A methionine sits on a strand of the target, a universal stress protein, with leucines and a tyrosine nearby and charged residues around them. This site was the docking surface for a 74-residue minibinder, which was edited step by step, each variant being made from the best design so far. All structures and binding changes described here were computed, and none was measured.

Target sequence: MYKKILLAADGSDHSIRTAVRAAELAKLQGDGKVTIIYVIDGDQSKSDVLSEGDQGMIEQRRQQRLKPIEDILQEKNAPYQITIEHGEPGPTIVKYANENAFDLVVIGSRGLNTLQEMVLGSVSHKVAKRAKCPVMIVK

Starting binder sequence: DEAKDLLKLLDAFNAVHKLLKDGIDETDEDFKAAVKTMKKLAKKFEDVLVFVPFQSEKDKKKAAKLFEKIYNKQ

Predicted complex (target, then binder):
């Protein structure tokens, strides 16, 4: 039963395929819901080095990256919400998933190449110990 | 129908994960059958990898070998 689905958005074309898979699963559950997590990487949280109009440009860039994902979820009538987090994408996504007791994490392979490499190539206890729910990586 | 098969794949991984947590017997017929089913479903979704978290180093090593069998050619 996978009612609480965390969908990692990285703004790539991969995000479209990940969104399709997440929406399909949420819809099949009847009362499933997708939470889109968008992680702002680096020192963007400092804000005091931002150029003129940076707040508007950050919001516009975020909307552009999320638009295709939202379109897919809306087309499939999958209930969803958006959360914005700051930090390193992989660790931040796993922490958010664990703290909010998500049932499944759906993420594109380009967004978690390090996580995928740690699990597939050789055993990495860091990754397996951190996630408390299944992780679906969509290529 | 594709979404139903993807759900079955997730369920198969969870079922095998339970067996790993409960102390697996790799010679167990039910475990072998579950692994065979999981491999069949995983091949159907070439664009998807699924892994399930493990709490102990012992279970992690067993899980890594299992995932290698499912997603890598030998």
């Amino acid at each position: 039963m996978y009612k609480k689905i965390l969908l990692a958005a990285d703004g790539s074309d991969h995000s479209i395929r990940t969104a399709v898979r997440a929406a399909e699963l949420a819809k099949l559950q009847g009362d499933g819901k997708v939470t889109i997590i968008y992680v702002i990487d680096g020192d963007q949280s400092k804000s005091d080095v931002l150029s003129e109009g940076d707040q508007g440009m950050i919001e516009q860039r975020r909307q552009q990256r999320l638009k295709p994902i939202e379109d897919i979820l809306q087309e499939k009538n999958a209930p969803y919400q958006i959360t914005i987090e700051h930090g390193e994408p992989g660790p931040t996504i796993v922490k958010y998933a664990n703290e909010n007791a998500f049932d499944l994490v759906v993420i594109g392979s380009r967004g978690l190449n390090t996580l995928q490499e740690m699990v597939l190539g050789s055993v990495s206890h860091k990754v397996a110990k951190r996630a408390k729910c299944p992780v679906m990586i969509v290529k | 129908d594709e979404a139903k098969d993807l759900l079955k794949l997730l369920d198969a991984f969870n079922a095998v994960h339970k067996l790993l947590k409960d102390g697996i017997d790799e010679t167990d017929e039910d475990f072998k059958a579950a692994v065979k089913t999981m491999k069949k479903l995983a091949k159907k979704f070439e664009d998807v990898l699924v892994f399930v978290p493990f709490q102990s180093e012992k279970d992690k090593k067993k899980a890594a070998k299992l995932f290698e069998k499912i997603y890598n050619k030998q």

In the starting model, the binder's first helix laid L6, L7 and L10 across that methionine, M136, and the target's Y2, L25 and L28. A binder strand paired with the backbone of target V135 and I137, while binder E2 and D47 formed salt bridges with target R21.

## Variant 1: L10K

For predicted binding to the target, L10K was very harmful. On the binder's first helix, L10 had packed against target Y2, L25, L104 and M136 and made a backbone hydrogen bond to Y2. With lysine there, the binder could not be placed reliably, so there were no new contacts to read. The likely cause was the cost of burying a charge among hydrophobic side chains. The starting design was kept.

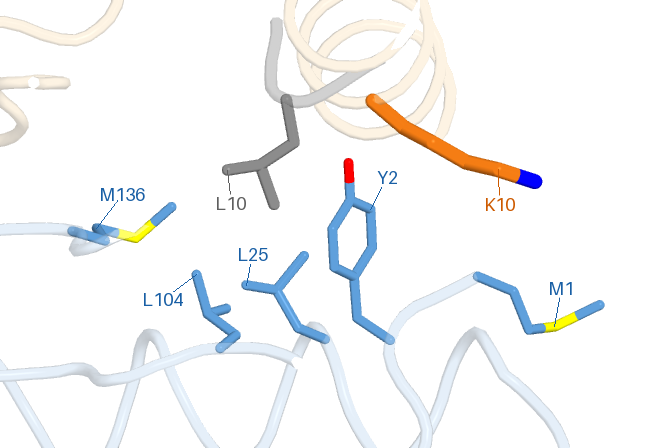
L10K laid onto the earlier design's pose, with the old side chain gray, the new one orange and target M1, Y2, L25, L104 and M136 blue. Here and below, any dashes link polar atoms that lie close in one sampled model; the text counts only contacts that most of the models share.

## Variant 2: P53S

The binder received P53S, and the predicted outcome for binding was an improvement. In the loop after the binder's strand, proline had rested against target A131, K132 and C133. Serine instead lay against target K129 and hydrogen-bonded to its backbone. Unlike proline, serine can donate hydrogen bonds, which plausibly suited the free carbonyls near the end of a target helix. P53S was carried forward.

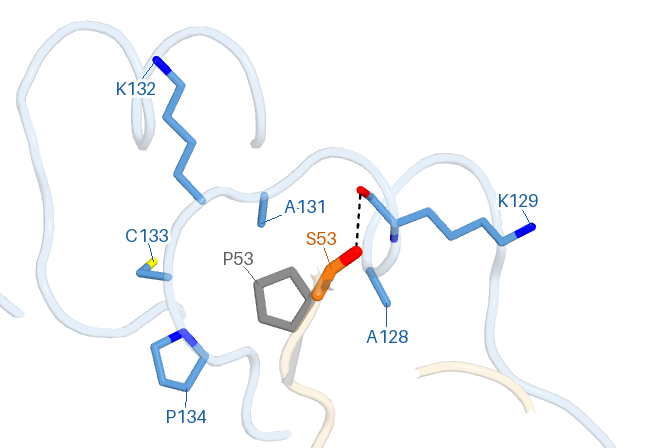
P53S beside target A128, K129, A131, K132, C133 and P134.

## Variant 3: V52Q/L66V

With V52Q/L66V, computed affinity improved over the best design so far. Binder loop residue V52 had touched only target P134, whereas glutamine packed against C133 and P134 and hydrogen-bonded to the backbone of K132. Position 66, on the binder's third helix, had no lasting target contact before or after.

Elsewhere, binder F13 gained packing on target P134, binder L49 reached target L115, and binder S53 bonded to the backbone of target A131, while binder D11 lost a hydrogen bond to target Y2. The contacts pointed toward the glutamine, but this variant could not separate the edits. Both were carried forward.

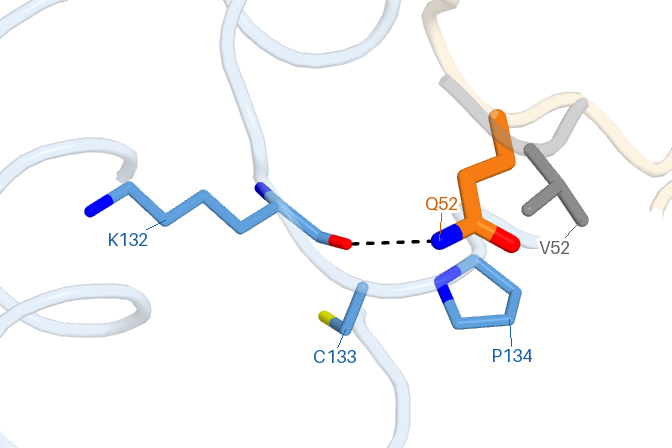
V52Q beside target K132, C133 and P134.

## Variant 4: F51H

For modelled binding, F51H was inconsequential. On the binder's strand, histidine retained phenylalanine's packing on target A128 and its backbone hydrogen bond with V135. Target L115 lost contact with both this position and binder L49, which suggested that packing on L115 was dispensable while the strands stayed paired. The edit was not kept.

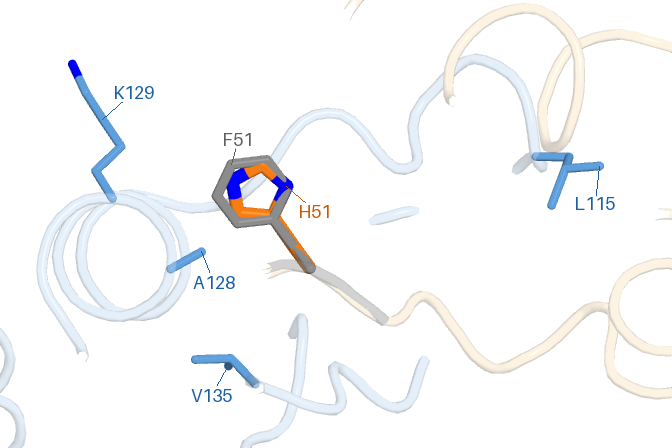
F51H with target L115, A128, K129 and V135.

## Variant 5: Q52T/K58D

The edits Q52T/K58D were made together, and predicted binding declined steeply. At binder position 52, threonine bonded to the backbone of target A131 and C133, giving up glutamine's bond to K132 and its packing on C133 and P134. Position 58, on the binder's third helix, made no stable target contact in either form, and binder F51 gained packing on target M118. The shorter threonine may have fitted the target loop poorly, although neither edit was isolated here. Both were dropped.

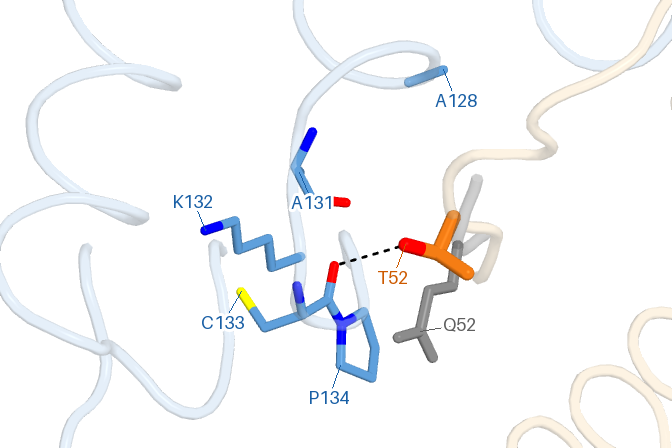
Q52T with target A128, A131, K132, C133 and P134.

## Variant 6: F13Y

Expected affinity with F13Y declined from the best design so far. F13, on the binder's first helix, had packed against target P134, and tyrosine held no steady contact with the target. An aromatic ring sits well against proline, and the added hydroxyl probably lacked the room or the polar partner to let the ring stay there. F13 was retained.

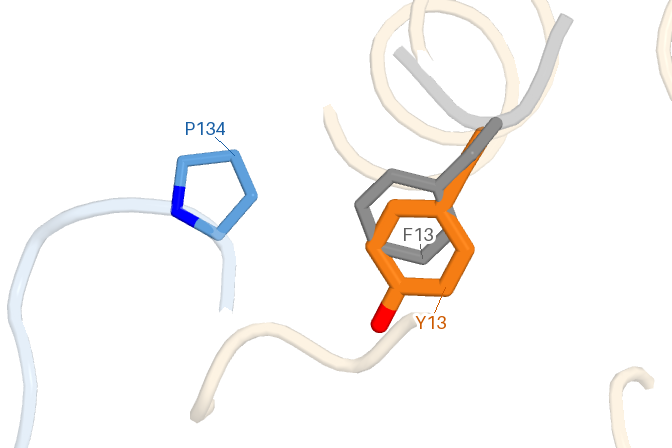
F13Y beside target P134.

## Variant 7: F67I

For predicted binding, F67I was strongly detrimental. From the binder's third helix, F67 had packed against target L115, which isoleucine only grazed. Binder F13 lost target P134 and binder L49 lost target L115, while binder F51 picked up target M118. Such scattered changes suggested that isoleucine, which branches close to the backbone, had disturbed the binder's own packing. The edit was dropped.

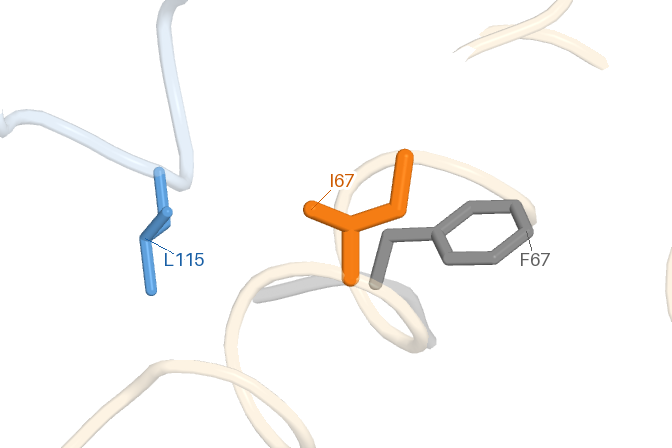
F67I beside target L115.

## Variant 8: D47S

The binder was given D47S, with essentially no change in computed binding. In the loop before the binder's strand, serine lost aspartate's salt bridge to target R21 but preserved the backbone hydrogen bond with K139. Binder L49 also stopped packing on target I137. The salt bridge appeared to contribute little, as is common for charge pairs exposed to water. D47 stayed.

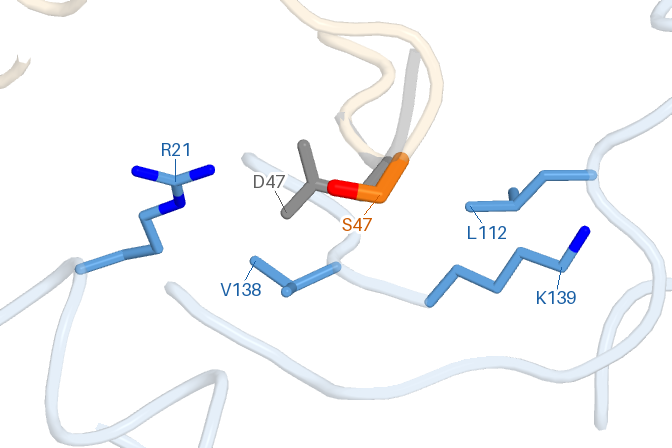
D47S with target R21, L112, V138 and K139.

## Variant 9: V48P

With V48P, modelled affinity fell far below the best design so far. V48, on the binder's strand, had packed against target M136, whereas proline merely brushed I137. Binder L49 lost its packing on target L115 and I137, and even binder A3 lost target L28. Valine favors strands, while proline has no amide hydrogen and restricts the backbone, so the edit probably distorted the strand as well as removing a hydrophobic contact. It was discarded.

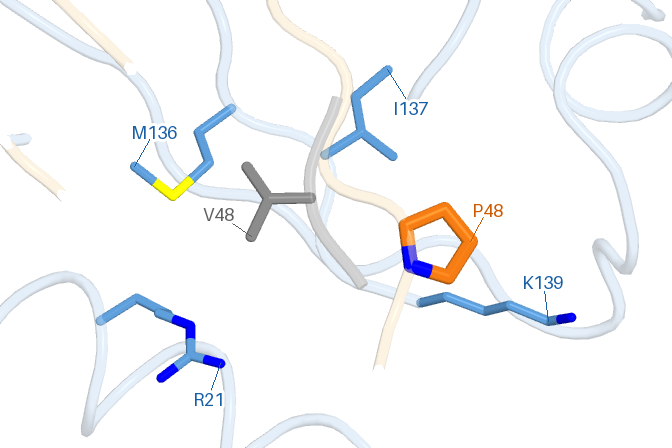
V48P with target R21, M136, I137 and K139.

## Variant 10: F67M

For binding to the target, F67M was predicted to matter little. Methionine on the binder's third helix gave up phenylalanine's contact with target L115, so losing that contact could hardly explain the earlier result with isoleucine. More likely, a flexible, helix-friendly methionine fitted within the binder where a branched side chain did not. F67 was retained.

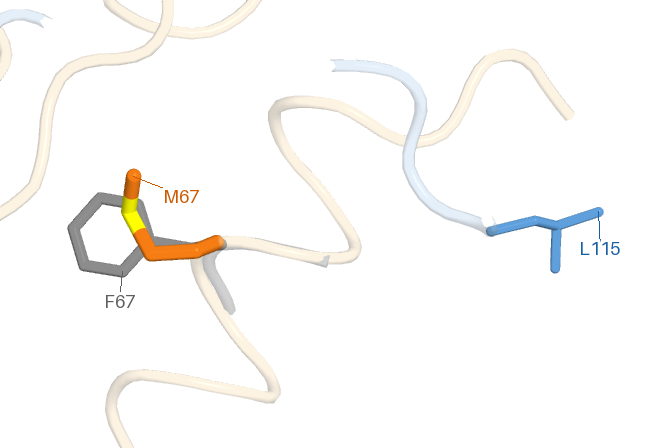
F67M beside target L115.

## Variant 11: Q52V

The edit Q52V restored the starting residue, and the outcome was a large decline in predicted binding. Valine in this binder loop kept only target P134, losing the packing on C133 and the hydrogen bond to K132. Binder F13 left target P134, binder S53 lost its bond to target A131, and binder D11 regained its bond to target Y2. Packing on target I137 passed from binder L49 to F51.

Because binder V66 remained, this variant isolated the value of glutamine, whose long polar side chain seemed to anchor the loop and support neighboring contacts. Q52 stayed.

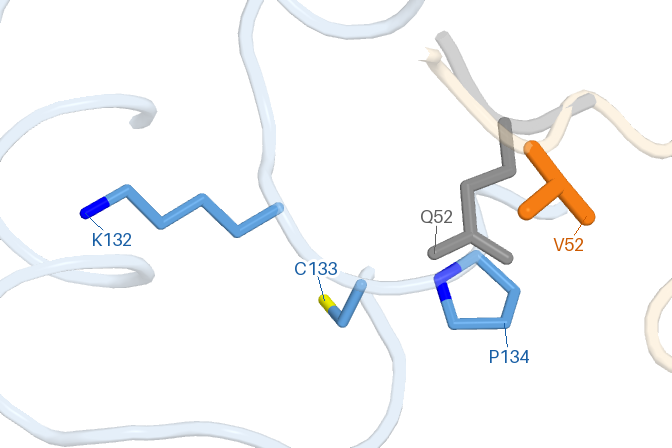
Q52V beside target K132, C133 and P134.

## Variant 12: L49K

Computed affinity with L49K rose above the best design so far. On the binder's strand, leucine had packed against target L112, L115 and I137. Lysine kept the L112 packing and the backbone hydrogen bond with I137, while binder F51 shifted from target A128 to I137.

Lysine can pack with its carbon stem while leaving its charge in water, which may have suited a partly exposed position. No new salt bridge appeared, however, and the contacts did not clearly explain the gain. L49K was carried forward.

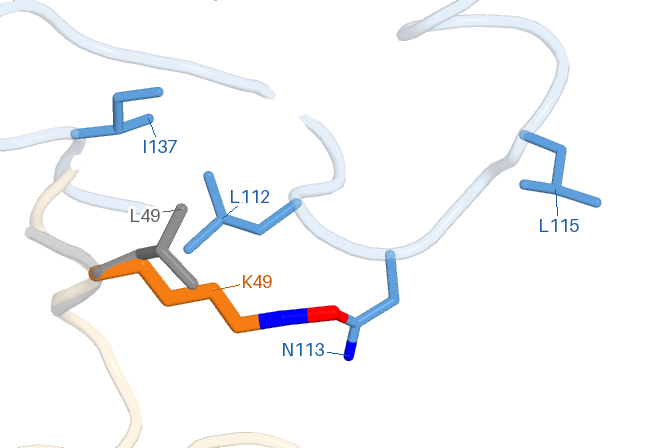
L49K with target L112, N113, L115 and I137.

## Variant 13: F13Y with K49 present

For modelled binding, F13Y was very harmful in the binder now carrying K49. Tyrosine on the first helix again lost phenylalanine's contact with target P134. This time binder K49 also left target L112 and came near target K139, and repulsion between the lysines may have added to the penalty. The edit was dropped again.

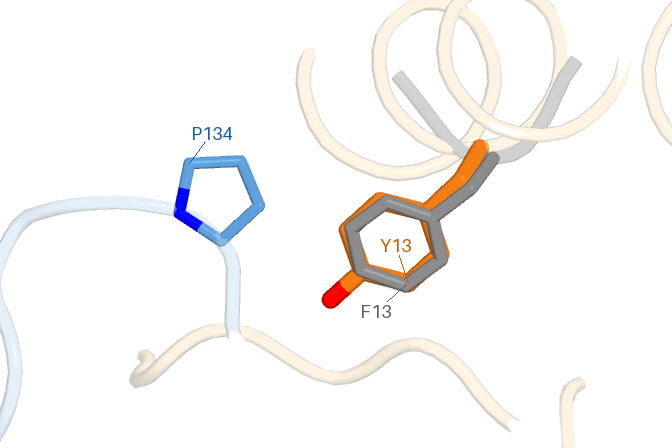
F13Y next to target P134.

## Variant 14: D11N

The binder received D11N, and predicted binding was about unchanged. Aspartate and asparagine on the first helix both made only glancing contact with target Y2. The position's hydrogen bond to Y2 had already gone in variant 3, so the charge apparently had little to do at the interface. D11 was kept.

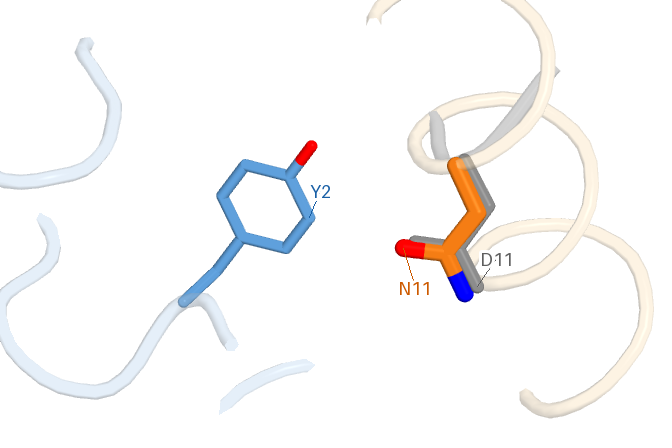
D11N beside target Y2.

## Variant 15: L20I/I70V

With L20I/I70V, expected affinity showed no real departure from the best design so far. Binder positions 20 and 70, on the first and third helices, had no persistent target contact before or after. These conservative hydrophobic swaps seemed to be tolerated as a pair, but neither was carried forward.

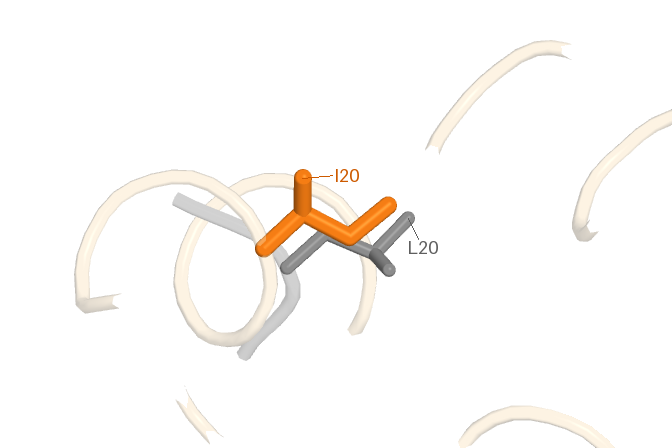
L20I, with no target residue close enough to be drawn.

## Variant 16: D47P

For predicted binding, D47P was harmful. Proline in this binder loop lay against target K139 but lost both the backbone hydrogen bond to it and the salt bridge with R21. Binder L10 lost its bond to target Y2, and binder F45 and K49 came off target R21 and L112, respectively. Since serine had shed the salt bridge without apparent cost, the lost backbone bond and proline's rigidity were the likelier causes. The edit was discarded.

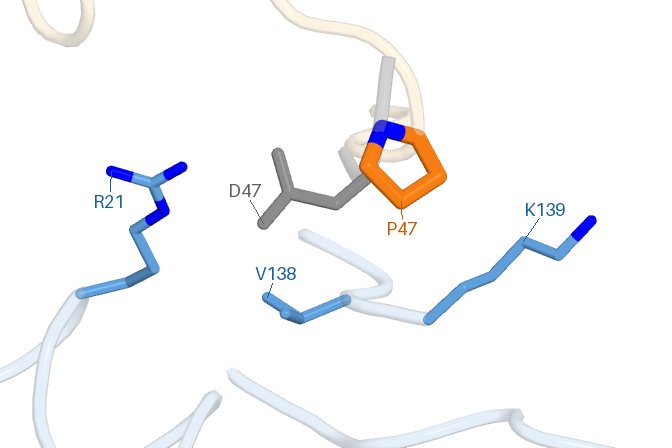
D47P with target R21, V138 and K139.

## Variant 17: K58D

The edit K58D was made alone, and computed binding stayed about the same. Neither residue on the binder's third helix engaged the target steadily, which probably explained why reversing the charge mattered so little. This pointed to Q52T as the damaging edit in variant 5, although the binder had since acquired K49. K58 was retained.

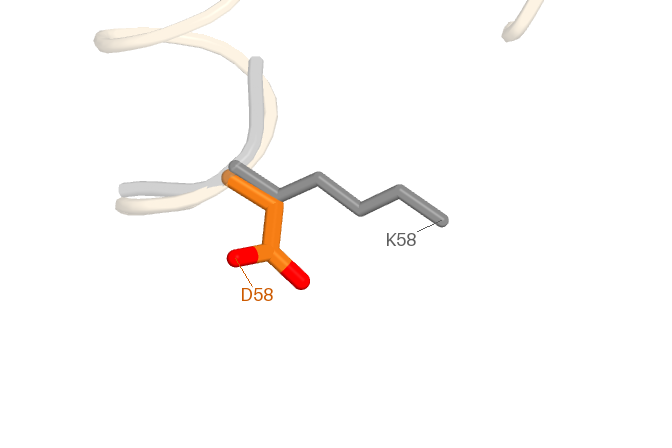
K58D, with no target residue near enough to appear.

## Variant 18: V50S

Modelled affinity with V50S dropped sharply from the best design so far. V50, on the binder's strand, had packed against target M136, while serine only skimmed V135 and M136. Binder K49 lost target L112, and binder F51 regained target A128. A small polar side chain probably left the methionine poorly covered and supported the strand less well. V50 stayed.

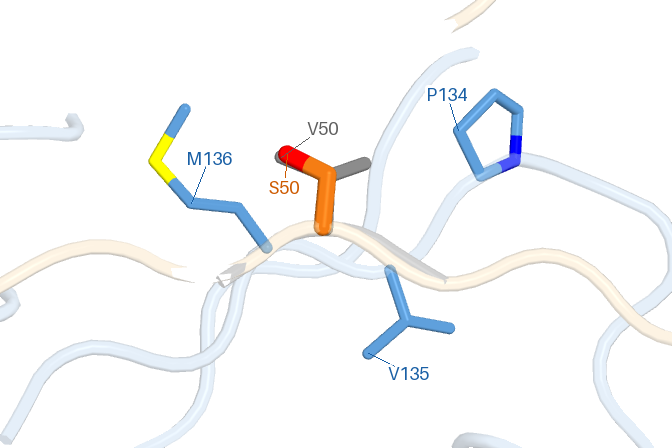
V50S with target P134, V135 and M136.

## Variant 19: I70V/K73A

For binding to the target, I70V/K73A was predicted to be harmful. Neither binder position, 70 on the third helix or 73 in the tail beyond it, held a target contact before or after. Binder K49 lost its packing on target L112, but the contacts did not show why. I70V had been tolerated alongside L20I, which cast suspicion on K73A or the combination without isolating either. Both edits were dropped.

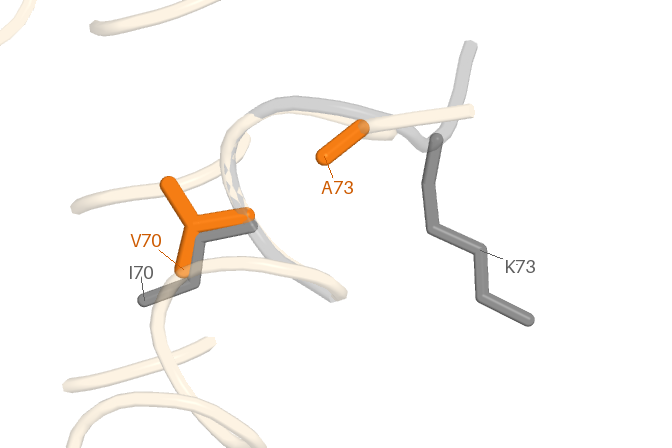
I70V/K73A, with the old binder laid onto the new pose and no target residue close enough to be drawn.

## The resulting design

The best design overall was variant 12, carrying L49K/V52Q/P53S/L66V. Its predicted binding was far better than that of the starting design, and its interface was modelled with confidence.

Final binder sequence: DEAKDLLKLLDAFNAVHKLLKDGIDETDEDFKAAVKTMKKLAKKFEDVKVFQSFQSEKDKKKAAKVFEKIYNKQ

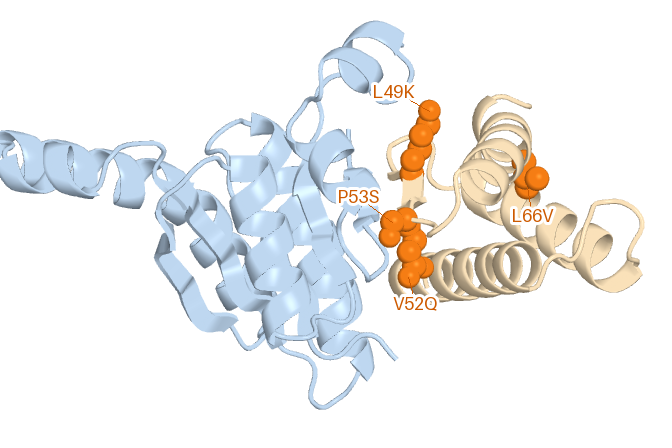
The whole final complex, with the target pale blue, the binder pale orange and the side chains that differ from the start as orange spheres.

## What the predictions favored

The predictions favored hydrophobic cover over target M136 and its neighbors Y2, L25, L28 and L104. The binder supplied it with L6, L7 and L10 from its helix and V48 and V50 from its strand. Alongside ran backbone hydrogen bonds from binder positions 47, 49 and 51 to target K139, I137 and V135. Side chains at those three binder positions had more freedom: serine was tolerated at 47 and histidine at 51, and lysine was preferred to leucine at 49.

The target loop from A131 to P134 was best met by polar side chains able to reach its backbone, with glutamine at binder position 52 and serine at 53, together with phenylalanine at 13 against target P134. Binder position 67 accepted phenylalanine or methionine, and the charges at 11, 47 and 58 mattered little.

The binder edits to avoid, by these predictions, were a buried charge at 10, a small polar residue at 50, proline at 47 or 48, tyrosine at 13, isoleucine at 67, and valine or probably threonine at 52.